# Side-chain edits in a minibinder against a Lactobacillus FeS cluster biogenesis domain-containing protein

The site on this Lactobacillus FeS cluster biogenesis domain-containing protein posed a problem of mixed chemistry. Its loops presented backbone groups and charged side chains beside nonpolar strand residues, so a binder had to cover greasy surface while replacing the hydrogen bonds that polar groups lose when water is displaced.

Target sequence: MSNSESVKMNVKAGAADKIKKSVKDGQVVLLSLNDGSNKYSNIAGSCAAGTRFQFVVLDQQDPDFSLRVENNAGLDLYTSPAEMQYLGNDLVVDEKNAAISLADDSGVIDAAMTVSENN

Starting sequence of the 73-residue minibinder: DETREFLLNNPELLDALVRAFVFLRDNLEEVTEIARRSSSDDIRMYFYGFFDVYHMLRRFFKEHGLRQFLEQN

Predicted structure:
């Protein structure tokens, strides 16, 4: 039996608390590259920006980020095929050294993610 | 996939790539902290290249169906 193409993420309690501080009722959250490749990137210039990730909080769903990410934190969370290139299985989001980290079954993906609000 | 077949037939090269991945993975947290604290643009650019190589290897292994060689153990 094949699962529908859902993405699943285990958000640890400390990380959930930090993320939710930025999320109001009815807002959606994106798992997005923060490398200069899309409009949510907050990095000036594109070269040597590094492949980094962030959570982006929005008032409305962005149709370019249509892949729902199921999670245990109650977040209305989405990503896109662009991010999926870098993601493996068993995504875990944790809080360590006051920073939010993202990892998968092959190890850490980003050790210090940000949570940003964009209009 | 020619690349997958080539690497499977050349296990020493495949092993070298896996060792490079492990090195980058094991140092990612430290490099992230150094880059995050640095006020120098040159230092940040140097260490951001680290993230690019790391993720290029991850994409390479995924693209060629070789992710099983990157599993933690």
């Amino acid at each position: 039996m094949s699962n529908s193409e859902s993405v699943k993420m285990n958000v640890k309690a400390g990380a959930a608390d930090k993320i939710k501080k930025s999320v109001k009722d009815g807002q959606v959250v994106l798992l997005s590259l923060n490398d200069g490749s899309n409009k949510y990137s907050n990095i000036a210039g594109s070269c040597a920006a590094g492949t980094r990730f962030q959570f982006v909080v929005l008032d409305q769903q962005d149709p370019d980020f249509s892949l729902r990410v199921e999670n245990n934190a109650g977040l209305d969370l989405y990503t896109s095929p662009a991010e999926m290139q870098y993601l493996g299985n068993d995504l875990v989001v944790d809080e360590k050294n006051a920073a939010i980290s993202l990892a998968d079954d092959s190890g850490v993906i980003d050790a210090a993610m940000t949570v940003s609000e964009n209009n | 996939d020619e690349t997958r077949e080539f690497l499977l037939n050349n296990p020493e090269l495949l092993d070298a790539l896996v060792r490079a991945f492990v090195f980058l993975r094991d140092n990612l947290e430290e490099v992230t902290e150094i880059a995050r604290r640095s006020s120098s643009d040159d230092i940040r650019m140097y260490f951001y290249g680290f993230f690019d190589v790391y993720h290029m290897l991850r994409r390479f292994f995924k693209e060629h169906g070789l992710r099983q060689f990157l599993e933690q153990n």

The binder met the target through helices 2, 3 and 4. Each trial was compared with the parent sequence, meaning the best design up to that point, and every edit refers to the binder. All structures were modeled, so each effect on binding is a prediction rather than a measurement.

## Trial 1: R25E/R67M

Binder R25, in helix 2, lay against target G107, while R67, in helix 4, formed salt bridges with target D104 and D105 and a hydrogen bond with S106. When R25E/R67M was introduced, predicted binding weakened greatly. The variant could not be placed reliably on the target. Removing positive charge near an acidic loop was a plausible cause, although the edits were not separated.

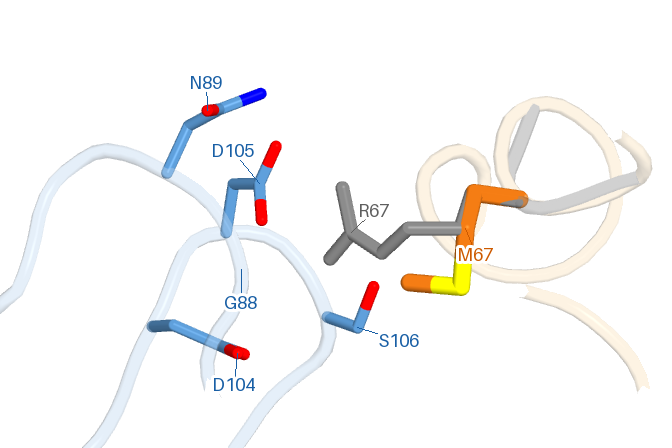
R67M overlaid on the parent pose near target D104, D105 and S106, with the old side chain gray, the new one orange and target residues blue. Dashes in these pictures mark polar contacts in a single prediction; the text goes by what most predictions agree on, which may be fewer bonds.

## Trial 2: E29R

Binder E29, in helix 2, formed a salt bridge with target K96 and touched A111. With E29R applied, the association was expected to weaken sharply. No dependable binding geometry emerged. The charge reversal probably turned attraction to target K96 into repulsion.

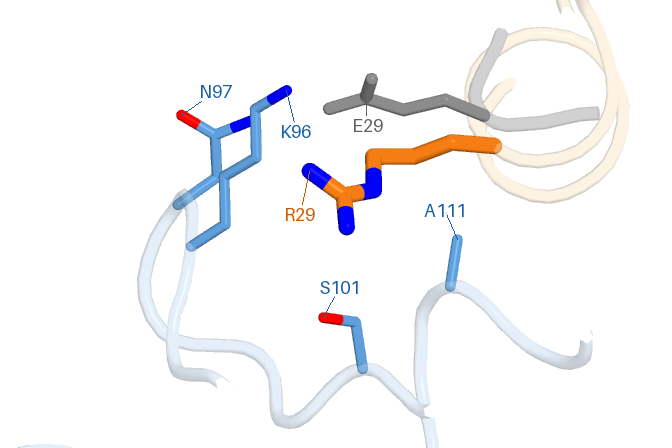
E29R overlaid on the parent pose near target K96, N97, S101 and A111.

## Trial 3: T32M

Binder T32, in helix 2, rested against target A111 and A112. As a result of T32M, computed affinity decreased steeply. The variant's position on the target was uncertain, but methionine may have been too long for the space that threonine filled.

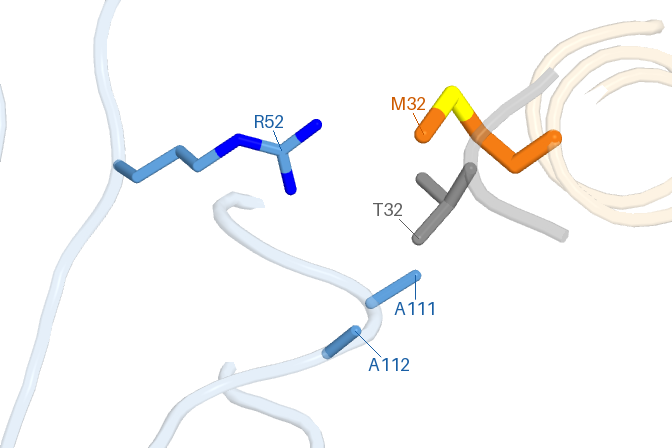
T32M with target R52, A111 and A112.

## Trial 4: F51M

Binder F51, in helix 3, leaned on target R52. Predicted binding after F51M was much stronger, and the variant became the parent sequence. M51 still met target R52, as binder F47 now did too, and binder R36 reached target A112. Binder R25 and E29 lost contact with target G107 and A111, respectively. A flexible side chain may have let the helices settle better than a rigid ring allowed.

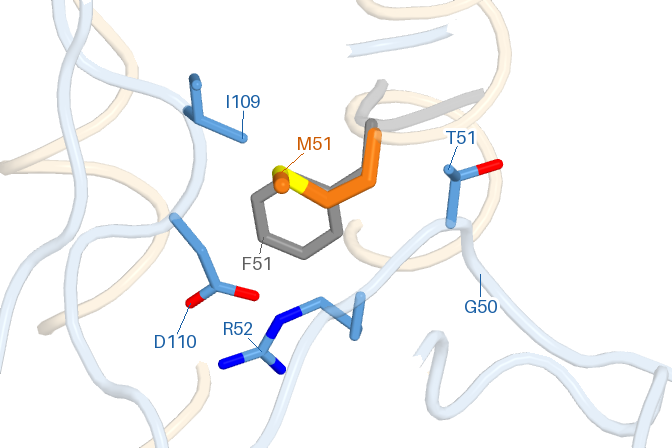
F51M with target G50, T51, R52, I109 and D110.

## Trial 5: E29F/R59T

Binder E29 now lay against target V108, while R59, in helix 3, touched and hydrogen-bonded to target Q85 and Y86. With E29F/R59T in place, the binder was predicted to underperform the parent sequence by a wide margin. F29 spread across target K96, S101, V108 and A111, but T59 made no lasting contact. The added nonpolar surface apparently could not offset losing the acid near target K96, the reach of binder R59, or both.

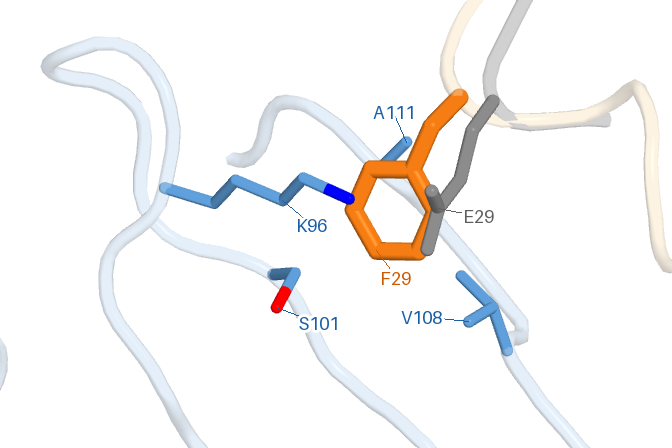
E29F with target K96, S101, V108 and A111.

## Trial 6: R44Q/H55M

In helix 3, binder R44 had no stable contact, whereas H55 touched target T51, Y86 and I109 and hydrogen-bonded to the I109 backbone. In the models, R44Q/H55M appeared to boost binding, and both edits were carried forward. M55 gave up the hydrogen bond but kept those neighbors and added target F53. Binder R58 also reached target I109, while binder R59 lost its hydrogen bond to target Y86. Methionine plausibly suited this largely hydrophobic patch, although a contribution from R44Q could not be excluded.

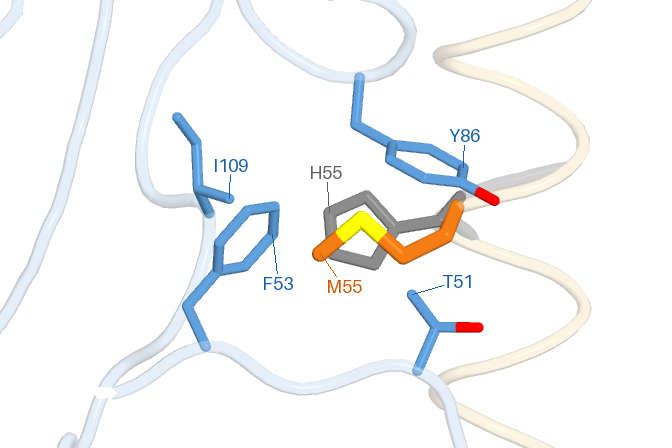
H55M with target T51, F53, Y86 and I109.

## Trial 7: Y48A/E71I

Binder Y48, in helix 3, covered target loop residues A48, A49 and G50, and binder E71, in helix 4, sat near the like-charged target D105. When Y48A/E71I was introduced, predicted binding improved, and both edits entered the parent sequence. The new alanine still touched target A48 and A49, binder I71 rested on target D105, and binder R58 gained a hydrogen bond to target S106. Relief of charge repulsion, less bulk against the loop, or both could explain the gain.

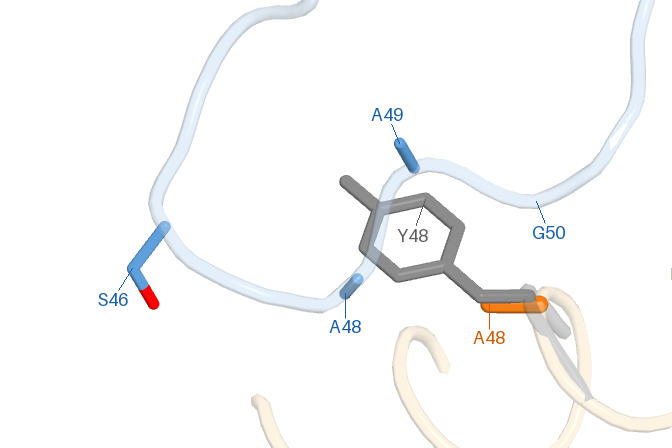
Binder Y48A with target S46, A48, A49 and G50.

## Trial 8: R59P/K62R

Binder R59 lay along target Q85 and Y86. Binder K62, also in helix 3, touched target Q85 and hydrogen-bonded to the backbone of M84 and L87. With R59P/K62R applied, binding was expected to weaken severely. P59 only grazed target Q85, R62 turned to target D105 and S106, and helix 2 lost contacts. Proline may have distorted helix 3, and arginine's new bonds may have been a poor substitute for those of lysine.

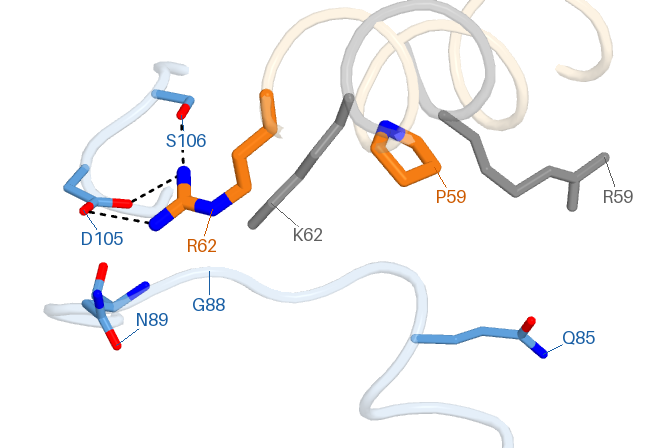
K62R and R59P, with the parent binder overlaid on the new pose, near target Q85, D105 and S106.

## Trial 9: R59M/L70I

Binder R59 contacted target Q85 and Y86, and L70, in helix 4, only brushed target S106. Following R59M/L70I, computed affinity held roughly steady, and the parent sequence was retained. M59 kept the same partners, I70 settled against target S106, and binder Q72 engaged target D105 through G107. Position 59 therefore seemed not to require a charge, and the extra contacts brought no evident benefit.

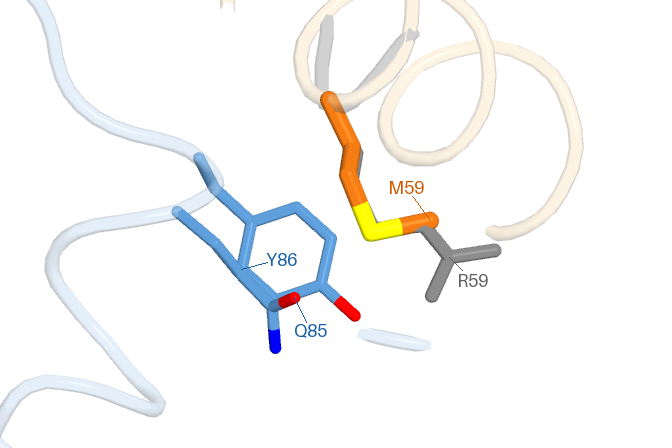
R59M with target Q85 and Y86.

## Trial 10: F21N/M55I

Binder F21, in helix 2, touched target S106, and M55 sat among target T51, F53, Y86 and I109. Predicted binding after F21N/M55I was weaker. N21 had no persistent contact, and I55 retained only target T51 and Y86. The shorter, branched isoleucine probably reached less deeply than methionine, though loss of the F21 ring may also have mattered.

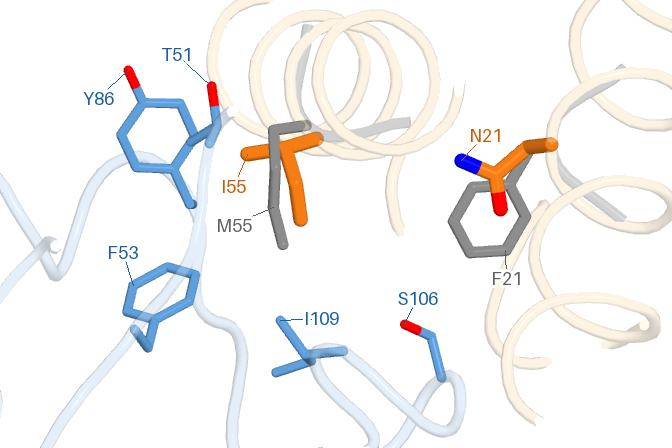
M55I and F21N with target T51, F53, Y86, S106 and I109.

## Trial 11: Y46F/A48G

In helix 3, binder Y46 had no regular partner, while binder A48 touched target A48 and A49. With Y46F/A48G in place, the binder roughly matched the parent sequence in predicted affinity, and neither edit was kept. F46 likewise stayed clear of the target, and G48 only skimmed target A48 and G50. The lost hydroxyl and methyl groups apparently contributed little.

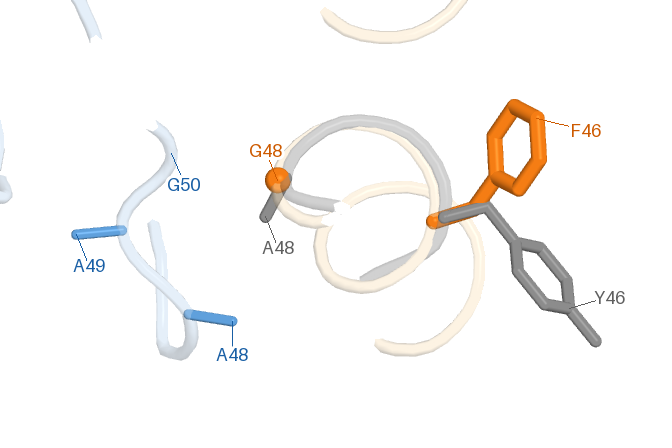
Binder A48G and Y46F with target A48, A49 and G50.

## Trial 12: F47H/A48G

Binder F47, in helix 3, rested on target R52, and binder A48 on target A48 and A49. In the models, F47H/A48G appeared neutral and was not adopted. H47 moved to target G50, and the G48 backbone hydrogen-bonded to target R52. Binder D52 traded its hydrogen bonds with target T51 for a salt bridge with target R52, suggesting that this loop allowed alternative polar pairings of similar value.

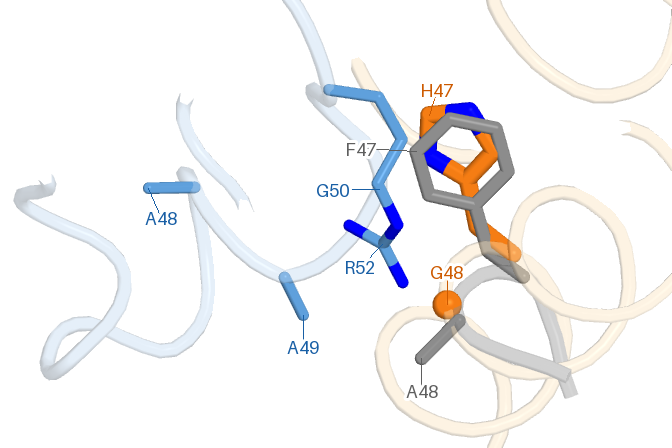
Binder A48G and F47H with target A48, A49, G50 and R52.

## Trial 13: Q44K

Binder Q44 made only glancing contact with target A48. When Q44K was introduced, predicted binding stayed about the same, and glutamine was retained. K44 made similarly slight contact with target A49, so the position was probably too peripheral for its charge to matter much.

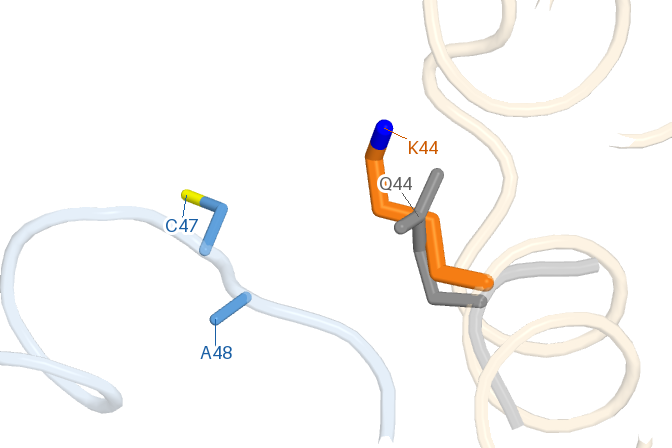
Q44K with target C47 and A48.

## Trial 14: M51Y/R58M

Binder M51 lay against target R52. Binder R58, in helix 3, formed a salt bridge with target D104, hydrogen-bonded to S106 and the Y86 backbone, and touched I109. With M51Y/R58M applied, binding was expected to weaken. Y51 met target G50 and R52, M58 made only nonpolar contact with target Y86 and I109, and binder D52 switched from target T51 to R52. The cost could have come from losing arginine's polar network, restoring a ring at position 51, or both.

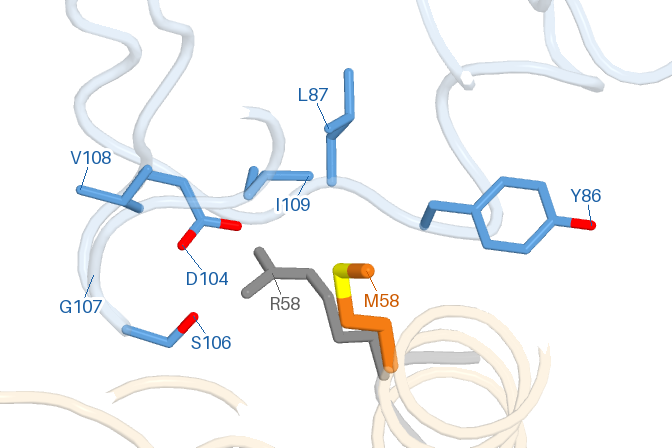
R58M with target Y86, D104, S106 and I109.

## Trial 15: R25L/F47Y

Binder R25 hydrogen-bonded to the backbone of target S106, and binder F47 touched target R52. Following R25L/F47Y, computed affinity held about level, leaving the parent sequence unchanged. L25 lay against target G107 and V108, and Y47 added a hydrogen bond to target R52, while binder F21 and L28 lost contact with target S106 and A111, respectively. These gains and losses seemed to cancel.

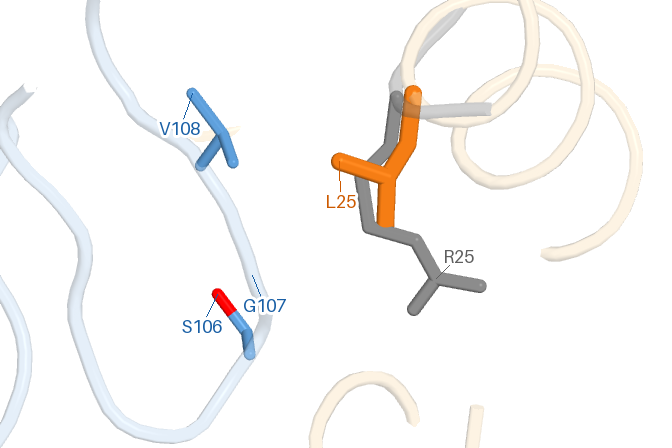
R25L with target S106, G107 and V108.

## Trial 16: D52N/F60L

In helix 3, binder D52 hydrogen-bonded to the side chain and backbone of target T51, whereas F60 had no sustained contact. Predicted binding after D52N/F60L was essentially the same, and the edits were set aside. N52 reproduced the bonds to target T51, suggesting that hydrogen bonding mattered more here than negative charge.

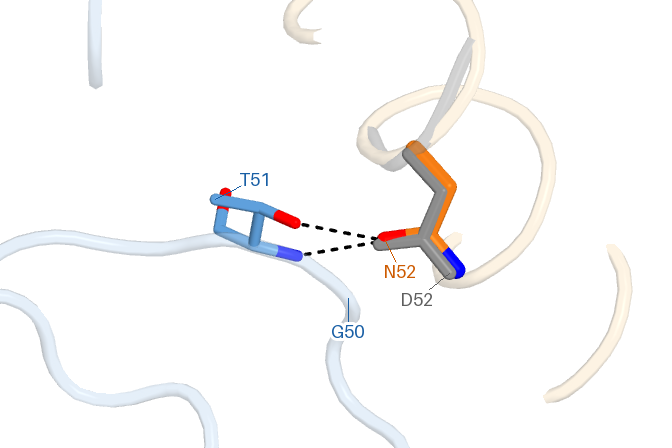
D52N with target G50 and T51.

## Trial 17: K62E

Binder K62 donated hydrogen bonds to the backbone of target M84 and L87 and touched Q85. With K62E in place, the binder was predicted to fall far below the parent sequence. E62 merely brushed target Q85, and binder R67 lost its hydrogen bond to target S106. Glutamate cannot donate hydrogen bonds to backbone carbonyls and was probably repelled by their partial negative charge.

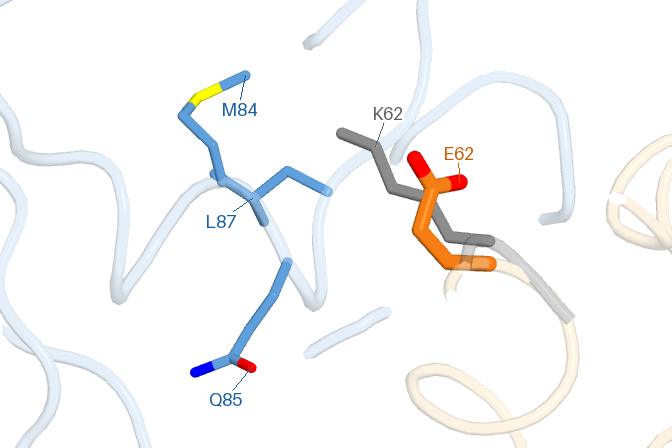
K62E with target M84, Q85 and L87.

## Trial 18: L28N

Binder L28, in helix 2, lay across target V108, D110 and A111. In the models, L28N appeared neutral, and leucine was retained. N28 touched only target V108, binder Y54 shifted its packing from target I109 to V108, and binder Q72 engaged target D105 and S106. These adjustments may have compensated for the smaller footprint.

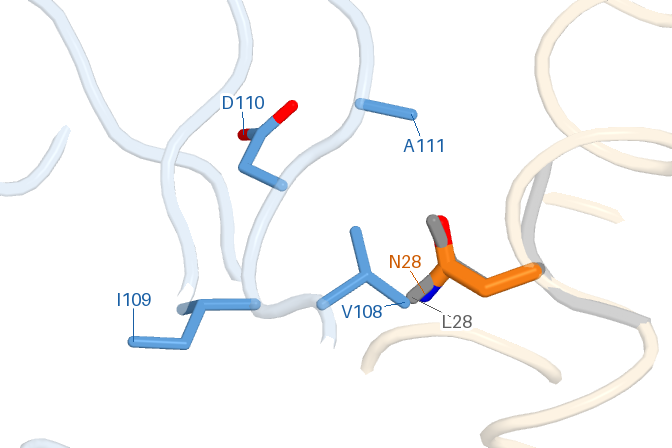
L28N with target V108, I109, D110 and A111.

## Trial 19: R58V/L70K

Binder R58 linked target Y86, D104, S106 and I109, while binder L70 lightly touched target S106. When R58V/L70K was introduced, predicted binding weakened greatly. V58 touched target Y86 and I109 without any polar bonds, and K70 rested on target S106. As in trial 14, loss of the arginine network was a likely contributor, but neither trial isolated it.

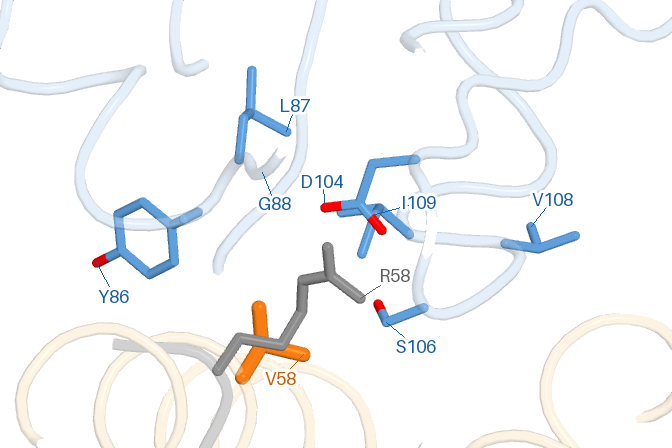
R58V with target Y86, D104, S106 and I109.

## The best design and what the predictions favored

The best design was the variant from trial 7, which carried R44Q/Y48A/F51M/H55M/E71I relative to the start. It was predicted to bind far better than the starting design, and its interface was modeled with confidence.

Final sequence: DETREFLLNNPELLDALVRAFVFLRDNLEEVTEIARRSSSDDIQMYFAGFMDVYMMLRRFFKEHGLRQFLIQN

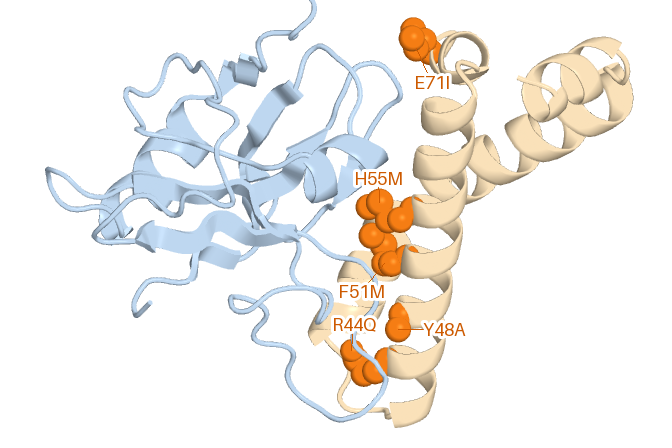
The final complex, with the target pale blue, the binder pale orange and side chains that differ from the start as orange spheres.

The predictions favored flexible, unbranched nonpolar side chains at the center of helix 3: M51 against target R52, and M55 among target T51, F53, Y86 and I109. Only F51M was shown to help on its own. Nearby, binder Y54 hydrogen-bonded to the target V108 backbone, and either aspartate or asparagine at position 52 paired with target T51.

Around this center, the models favored positively charged hydrogen-bond donors, with K62 facing the backbone of target M84 and L87, and R58 and R67 facing the acidic target loop from D104 to S106. The evidence was most direct for K62, since those arginines were changed only alongside other residues. Helix 2 fared best with acidic E29 near target K96 and compact T32 against target A111. A small residue at position 48 and an uncharged one at 71 were favored as a pair, while positions 28, 44, 46, 47 and 60 tolerated the substitutions tried.

The predictions argued against reversing the charge at binder positions 29 or 62, a long side chain at 32, and an aromatic ring at 51. With less certainty, because the edits were paired, they also disfavored an acid at 25, isoleucine at 55, proline or threonine at 59, and nonpolar replacements for R58 or R67.